# Shaping a minibinder against ribosomal protein bS6

The binding site on small ribosomal subunit protein bS6, from the Microgenomates group, posed a mixed chemical problem. Its β-strands displayed hydrophobic and aromatic side chains among charged ones, with loops along the margin. A binder had to cover nonpolar surface while leaving the polar groups with partners or access to water.

All structures and binding effects described here were computed, and none was measured in a laboratory.

Target sequence: MNKYELTVILPGKATAAKKKTSQEKLGKIIETLKGKVVKVDDWGEVELSHKIAKNSSGMFLHFNLELESQSTQTLNQKLKMEGDIIRYLIVRKELSASA

Starting binder sequence: NKPLSKEDVKAAMKLLRGRMIGSEEEYADLLDDMAKFFTKLKTVKELDKVVDSGDKGYEAFLKAMGSSLEEYDPDDFIMLAMVFRKIYNEEFDN

The 94-residue minibinder laid its fifth helix across the sheet, with Ile78, Met79, Leu80, Met82 and Val83 against the target. At one end, binder Asp73 and Asp76 formed salt bridges with target Arg87, and at the other, binder Lys86 paired with target Glu5. Binder residues 19 to 21 ran beside a target strand, making backbone hydrogen bonds to its Ile90 and Arg92. Each round introduced substitutions into the parent, the best design up to that point, and was judged against it.

## The helix across the sheet

In round 1, with Glu70→Trp/Val83→Tyr, the binder was expected to bind less tightly. Binder Val83 had rested on target Thr7 and Leu89. Tyrosine kept both, reached Val91 and hydrogen-bonded to Glu5, while binder Trp70 found target His50 from a previously unengaged position. These added contacts did not explain the loss, and the parent was retained.

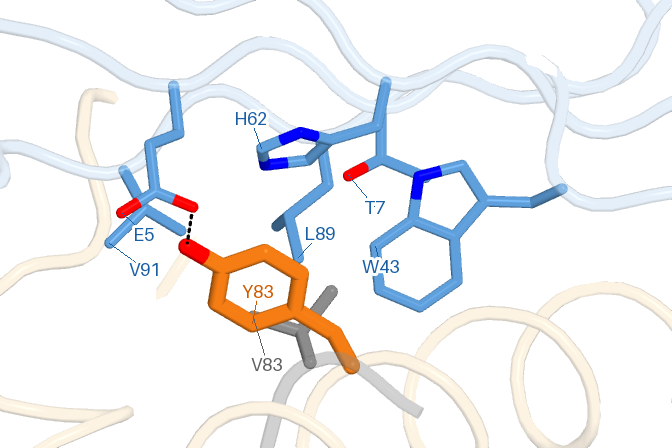
Binder Val83→Tyr near target Glu5, Thr7, Leu89 and Val91, with the old side chain gray, the new one orange and target residues blue. Only one of the repeated predictions is pictured each time, with dashes for its possible hydrogen bonds; only those that persist from model to model count as bonds in the text.

Taken together, Asp76→Phe/Met79→Glu appeared to strongly disfavor binding in the round 2 prediction. Binder Phe76 lay against target Arg87 and Leu89 but could not replace the salt bridge. Binder Glu79 gained a hydrogen bond to the target Leu89 backbone, yet placed a charge among Ile9, Phe60 and Leu89. Stripping water from a carboxylate in such surroundings was probably costly, although the two effects could not be separated. Neither substitution was kept.

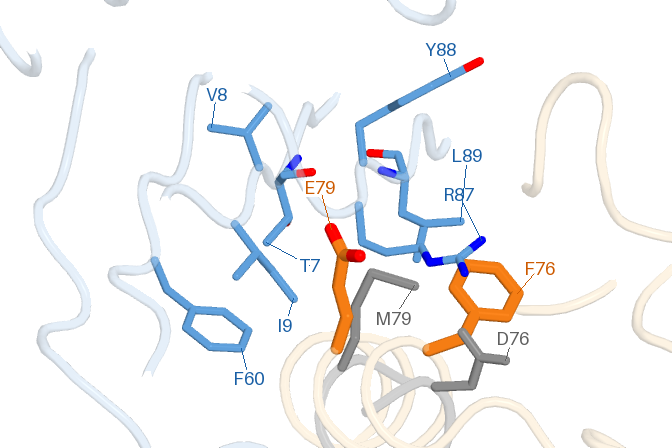
Binder Asp76→Phe/Met79→Glu beside target Ile9, Phe60, Arg87, Tyr88 and Leu89.

In round 3, the computed effect of Lys86→Thr/Glu90→Ile on binding was negative. Binder Thr86 still touched target Trp43 but lost His62 and the salt bridge to Glu5. Binder Ile90 removed a negative charge near that same glutamate without making a lasting contact. Any relief from repulsion seemed too small to pay for the missing lysine, and the pair was dropped.

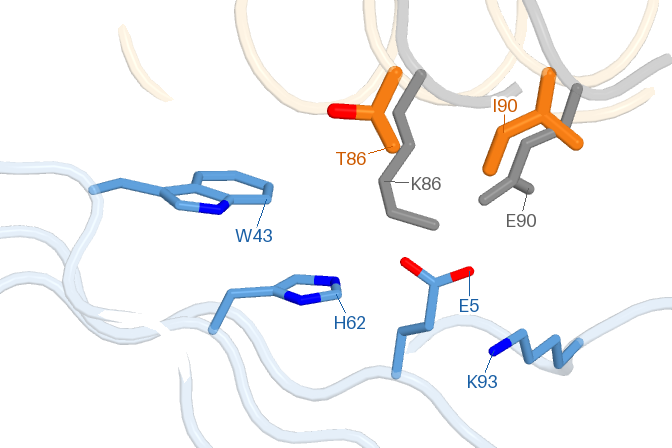
Binder Lys86→Thr/Glu90→Ile with target Glu5, Trp43, His62 and Lys93.

## The margins of the sheet

In this binder, round 4's Asp55→Glu/Glu70→Asp did not appreciably alter predicted binding. Binder Asp55 had sat near the like charge of target Glu47, and the longer glutamate only grazed Glu47, Leu48 and Ser49. Binder position 70 had no stable contact in either form. Both substitutions preserved charge, and the parent stayed in place.

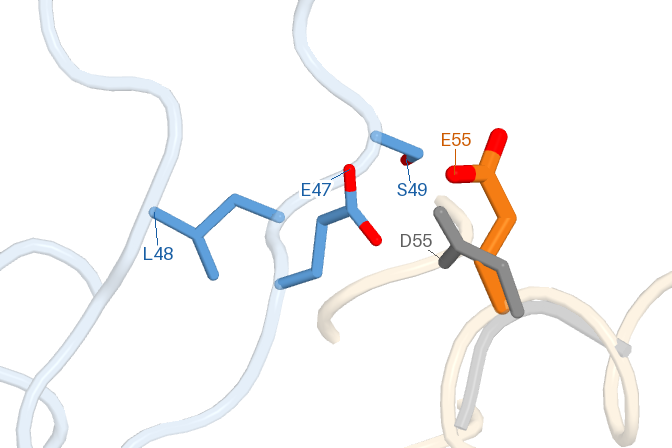
Binder Asp55→Glu next to target Glu47, Leu48 and Ser49.

With Leu69→Asp/Glu70→Asp in round 5, the binder was expected to bind about as tightly. Neither loop position engaged the target before or after. Binder Asp55 no longer lay close to target Glu47, but this brought no evident benefit, and the substitutions were set aside.

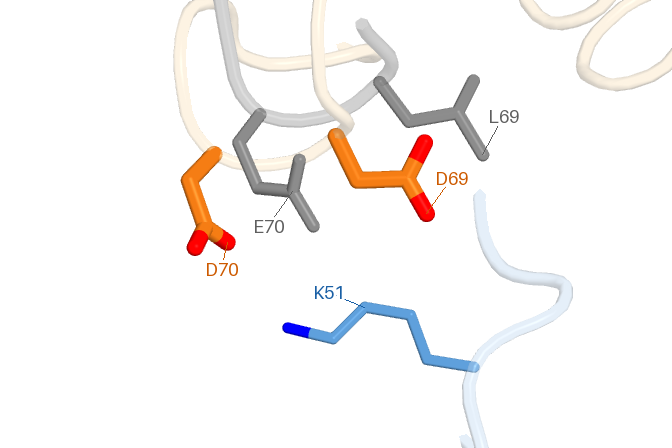
Binder Leu69→Asp/Glu70→Asp shown with target Lys51.

As a pair, Met20→Arg/Asp76→Ser appeared to weaken modelled binding severely in round 6. In the parent, binder Met20 covered target Leu89 and binder Asp76 paired with target Arg87. The variant could not be placed reliably on the target, so its contacts were unknown. Charging a hydrophobic contact while deleting a salt bridge was a plausible cause, and the variant was discarded.

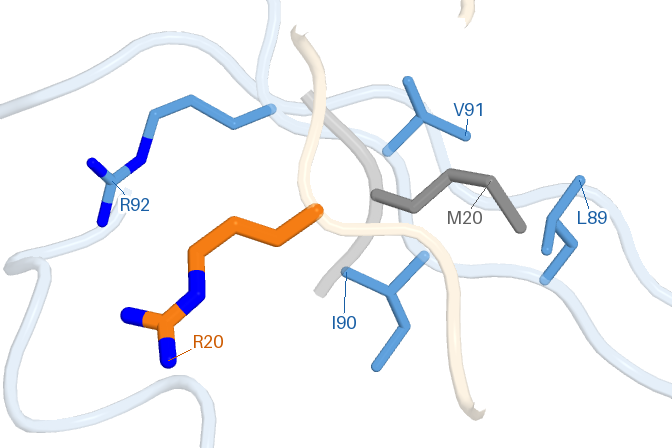
Binder Met20→Arg alongside target Leu89, Ile90, Val91 and Arg92.

In round 7, the predicted effect of Asp55→Asn/Asp75→Phe on binding was strongly positive. Binder Asp75 had touched target Leu48 and Arg87, whereas the phenyl ring settled among Ile9, Leu48, Ser57, Gly58, Phe60 and Ile86. This largely nonpolar pocket probably suited a ring much better than a carboxylate. Binder Asn55 removed the charge near target Glu47 and met Leu48, which binder Pro74 now also touched in place of Ser49. Pocket filling was the likelier explanation, though neither substitution was tested alone. This design became the parent.

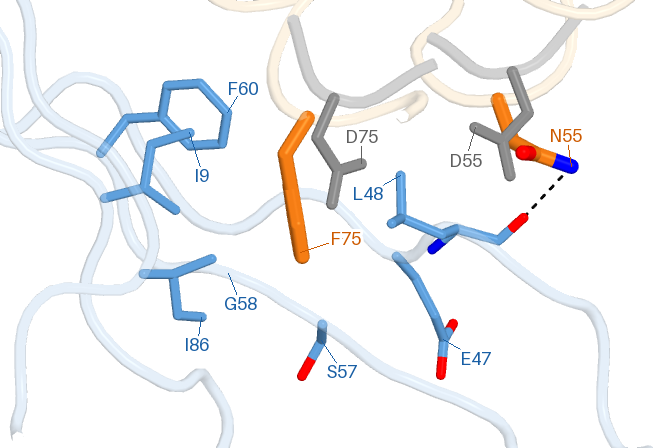
Binder Asp55→Asn/Asp75→Phe among target Ile9, Glu47, Leu48, Phe60 and Ile86.

## The scaffold and the sheet contacts

In the new parent, round 8's Ser5→Glu/Thr39→Val left computed binding essentially unchanged. Both binder positions lay away from the interface, and neither acquired a contact. They were not carried forward.

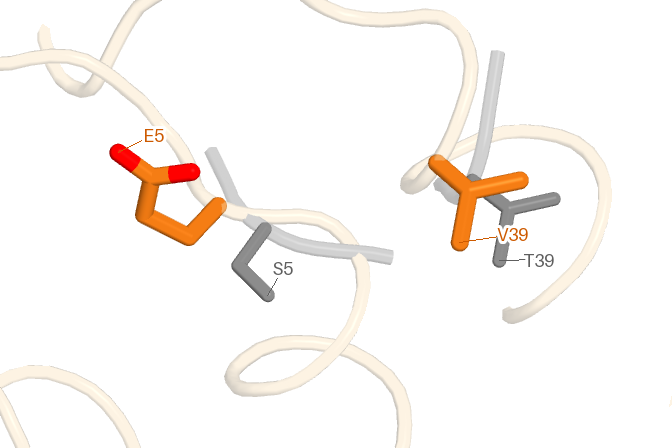
Binder Ser5→Glu/Thr39→Val, with no target residue near enough to be drawn.

With Asp76→Tyr/Lys86→Thr in round 9, the binder was expected to bind less tightly. Binder Tyr76 leaned on target Arg87 without offering an opposite charge, and binder Thr86 only brushed target Glu5 and Trp43. A salt bridge had thus vanished at each end of the helix, which probably accounted for the decline. The parent was kept.

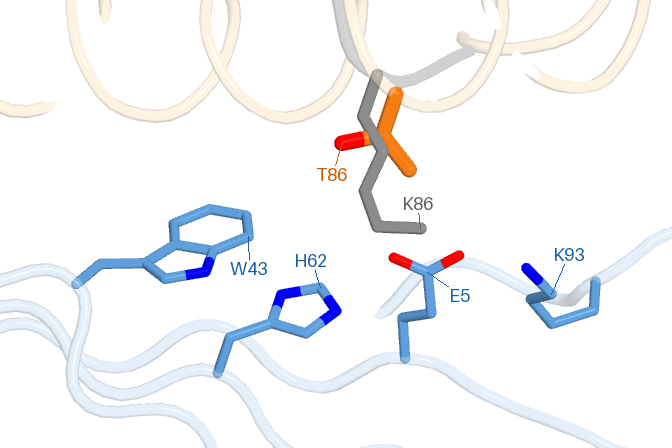
Binder Lys86→Thr near target Glu5, Trp43, His62 and Lys93.

Taken together, Arg19→Gln/Met82→Trp appeared to disfavor binding in the round 10 model. Binder Gln19 preserved the contacts with target Val91 and Arg92, including the backbone hydrogen bond. Binder Met82 had spanned target Trp43 and Phe60, but tryptophan reached only Trp43. Although binder Ile78 picked up target Val46, the rigid indole may have fitted less well than a flexible chain. The pair was rejected.

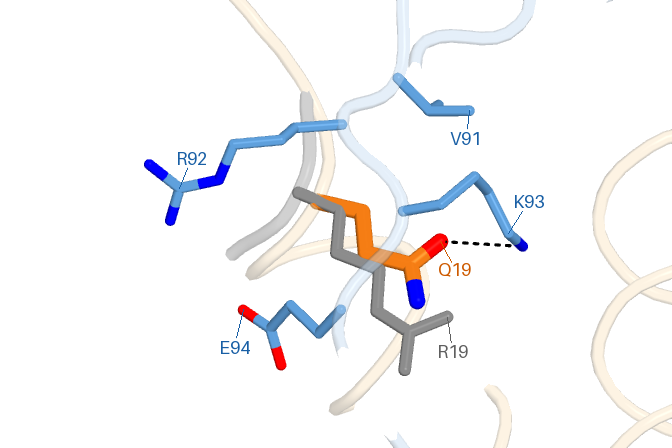
Binder Arg19→Gln beside target Val91, Arg92, Lys93 and Glu94.

In round 11, the modelled effect of Ile21→Val/Val83→Ile on binding was neutral. Binder Val21 retained target Tyr4 and Ile90, along with the backbone hydrogen bond to Ile90. It gained Thr72 but lost a hydrogen bond to target Asn76. Binder Ile83 kept target Leu89 and added Trp43. Small aliphatic exchanges seemed tolerable here, but the parent remained.

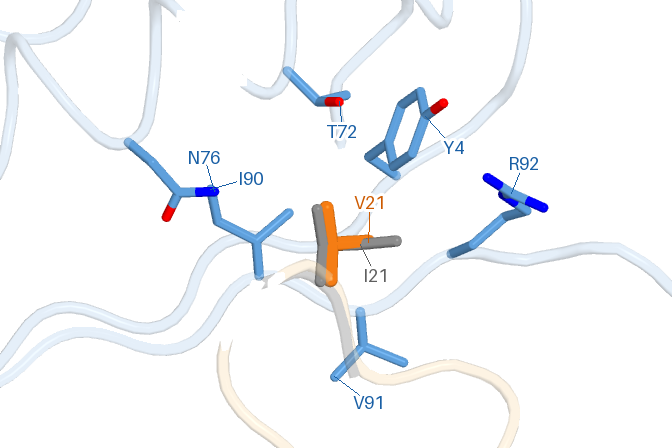
Binder Ile21→Val with target Tyr4, Thr72, Asn76 and Ile90.

## The target's Ser49 loop and the adjoining pocket

In round 12, Asn55→Glu/Met82→Arg boosted predicted binding. Binder Asn55 had touched only target Leu48. Glutamate added Ser49 and Ile52, hydrogen-bonding to both the backbone and side chain of Ser49. Binder Arg82 kept methionine's contacts with target Trp43 and Phe60 and added a hydrogen bond to the Trp43 backbone, as its long stem and polar tip allowed.

Either substitution could have supplied the gain. Glu55 had made little contact in round 4, so its new hold may have depended on the changed surroundings, including binder Phe75. Both substitutions joined Phe75 in the new parent.

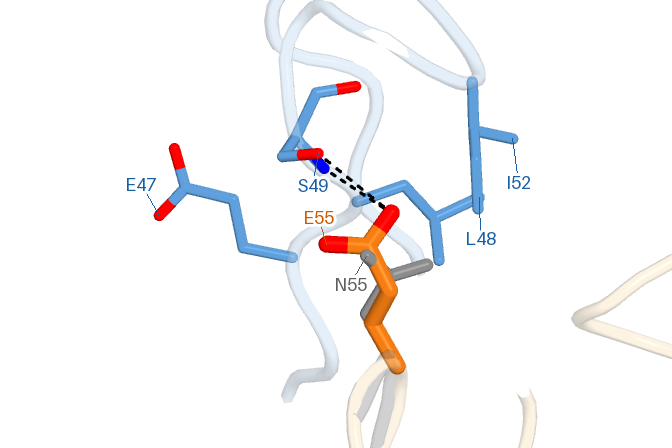
Binder Asn55→Glu beside target Glu47, Leu48, Ser49 and Ile52.

With Ile21→Leu/Phe75→Tyr in round 13, the binder was expected to bind about as tightly. Binder Leu21 preserved the backbone pairing with target Ile90. Binder Tyr75 held most of the pocket contacts and hydrogen-bonded to the backbones of target Asn55, Ser57 and Gly58. Those bonds may only have repaid the cost of taking the hydroxyl out of water. The parent was unchanged.

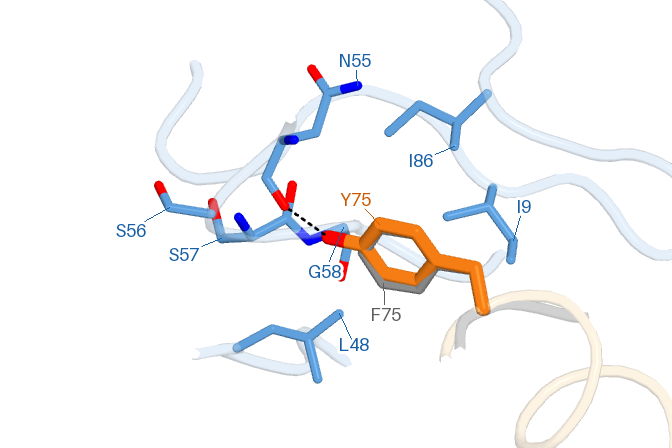
Binder Phe75→Tyr among target Ile9, Leu48, Asn55, Ser57, Gly58 and Ile86.

In combination, round 14's Gly54→Lys/Glu59→Gln appeared binding-neutral in the prediction. Binder Lys54 made fuller contact with target Val46, while Gln59 gave up a marginal touch on target Lys51. These peripheral adjustments were not adopted.

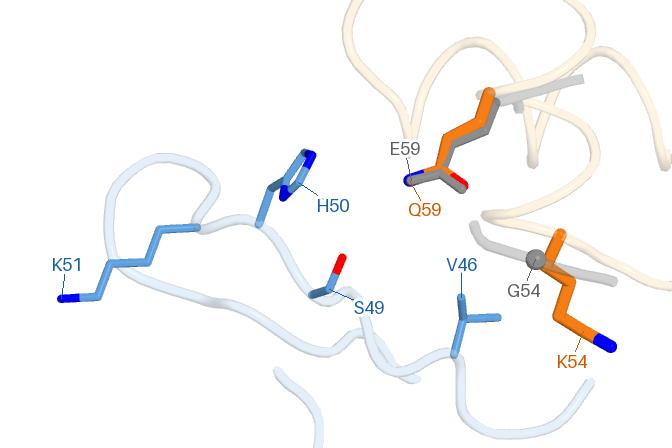
Binder Gly54→Lys/Glu59→Gln near target Val46, Ser49, His50 and Lys51.

In round 15, the computed effect of Phe75→His/Lys86→Tyr on binding was negative. The smaller, more polar histidine kept target Ile9, Leu48 and Ile86 and touched target Asn55, but lost Val46, Ser57, Gly58 and Phe60. Binder Tyr86 lay against target Glu5 and His62 without the salt bridge or the Trp43 contact. Either loss could have mattered, and the parent was retained.

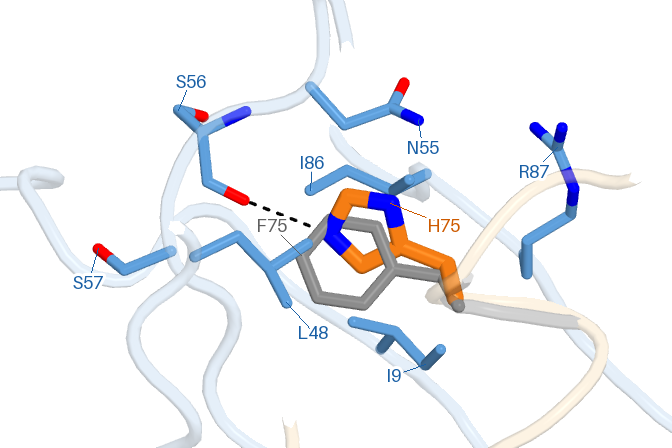
Binder Phe75→His with target Ile9, Leu48, Asn55, Ser57 and Ile86.

In this binder, round 16's Arg19→His/Glu55→Asp did not noticeably alter predicted binding. Binder His19 lost a salt bridge to target Glu94 and the Val91 contact, but held the backbone hydrogen bond to Arg92. Binder Asp55 maintained both hydrogen bonds to target Ser49. This suggested that the exact side chains mattered little while those bonds survived. Neither substitution was carried forward.

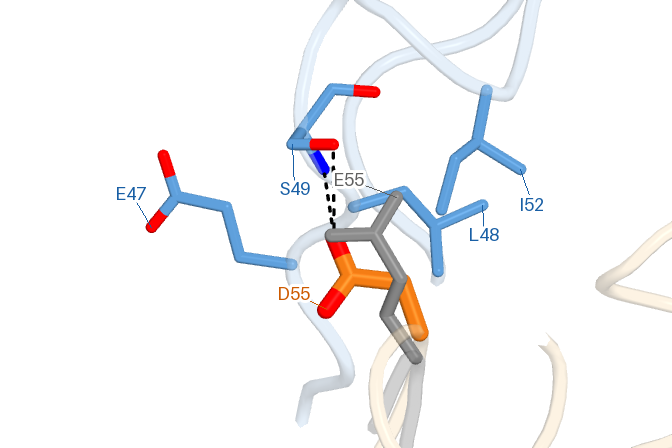
Binder Glu55→Asp next to target Glu47, Leu48, Ser49 and Ile52.

With Tyr58→Trp/Phe75→Gln in round 17, the binder was expected to bind less tightly. Binder Gln75 reached only Ile9 and Leu48 in the target pocket, and Trp58 lost tyrosine's contact with target Ile52. Binder Glu55, though unaltered, also lost target Leu48 and both hydrogen bonds to Ser49, suggesting that the pocket and loop contacts supported one another. The pair was dropped.

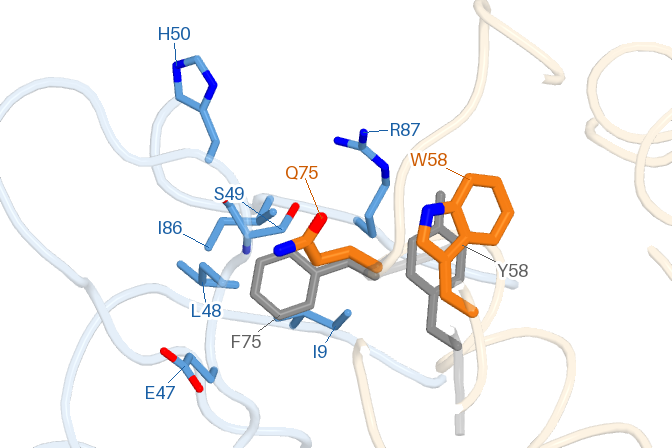
Binder Tyr58→Trp/Phe75→Gln near target Ile9, Leu48, Ser49 and Ile86.

## The interface as a whole

The best design was the one from round 12. It differed from the start by Asp55→Glu/Asp75→Phe/Met82→Arg and was predicted to bind far better.

Final binder sequence: NKPLSKEDVKAAMKLLRGRMIGSEEEYADLLDDMAKFFTKLKTVKELDKVVDSGEKGYEAFLKAMGSSLEEYDPFDFIMLARVFRKIYNEEFDN

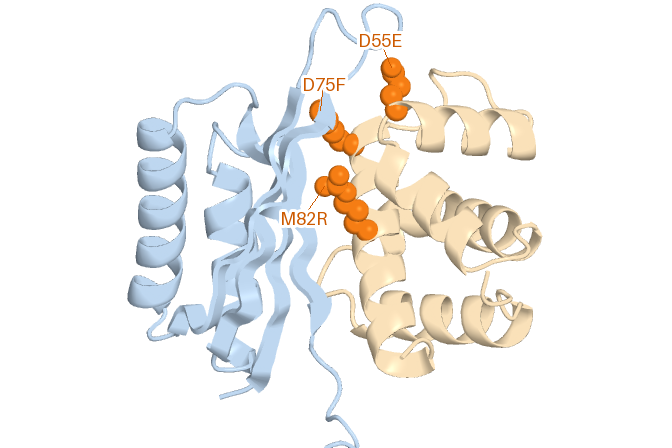
The final complex, with the target pale blue, the binder pale orange and the side chains that differ from the start as orange spheres.

Because substitutions always came in pairs, the preferences of single positions were inferences. The predictions favored a large aromatic residue, phenylalanine or tyrosine, at binder position 75, in the pocket lined by target Ile9, Leu48, Phe60 and Ile86. Alongside it, they favored glutamate or aspartate at binder position 55, hydrogen-bonded to target Ser49, and a long, flexible side chain such as arginine at 82, spanning target Trp43 and Phe60.

They also favored keeping the binder's hydrophobic Met20 and Met79, modest aliphatic residues at 21 and 83, and the backbone pairing with target Ile90 and Arg92. Every variant that replaced binder Asp76 or Lys86, the partners of target Arg87 and Glu5, was predicted to bind less well. The changes to avoid, by these predictions, were breaking those salt bridges, putting charge at binder position 20 or 79, placing bulky rings at 82 or 83, and leaving the pocket to a smaller polar side chain at 75.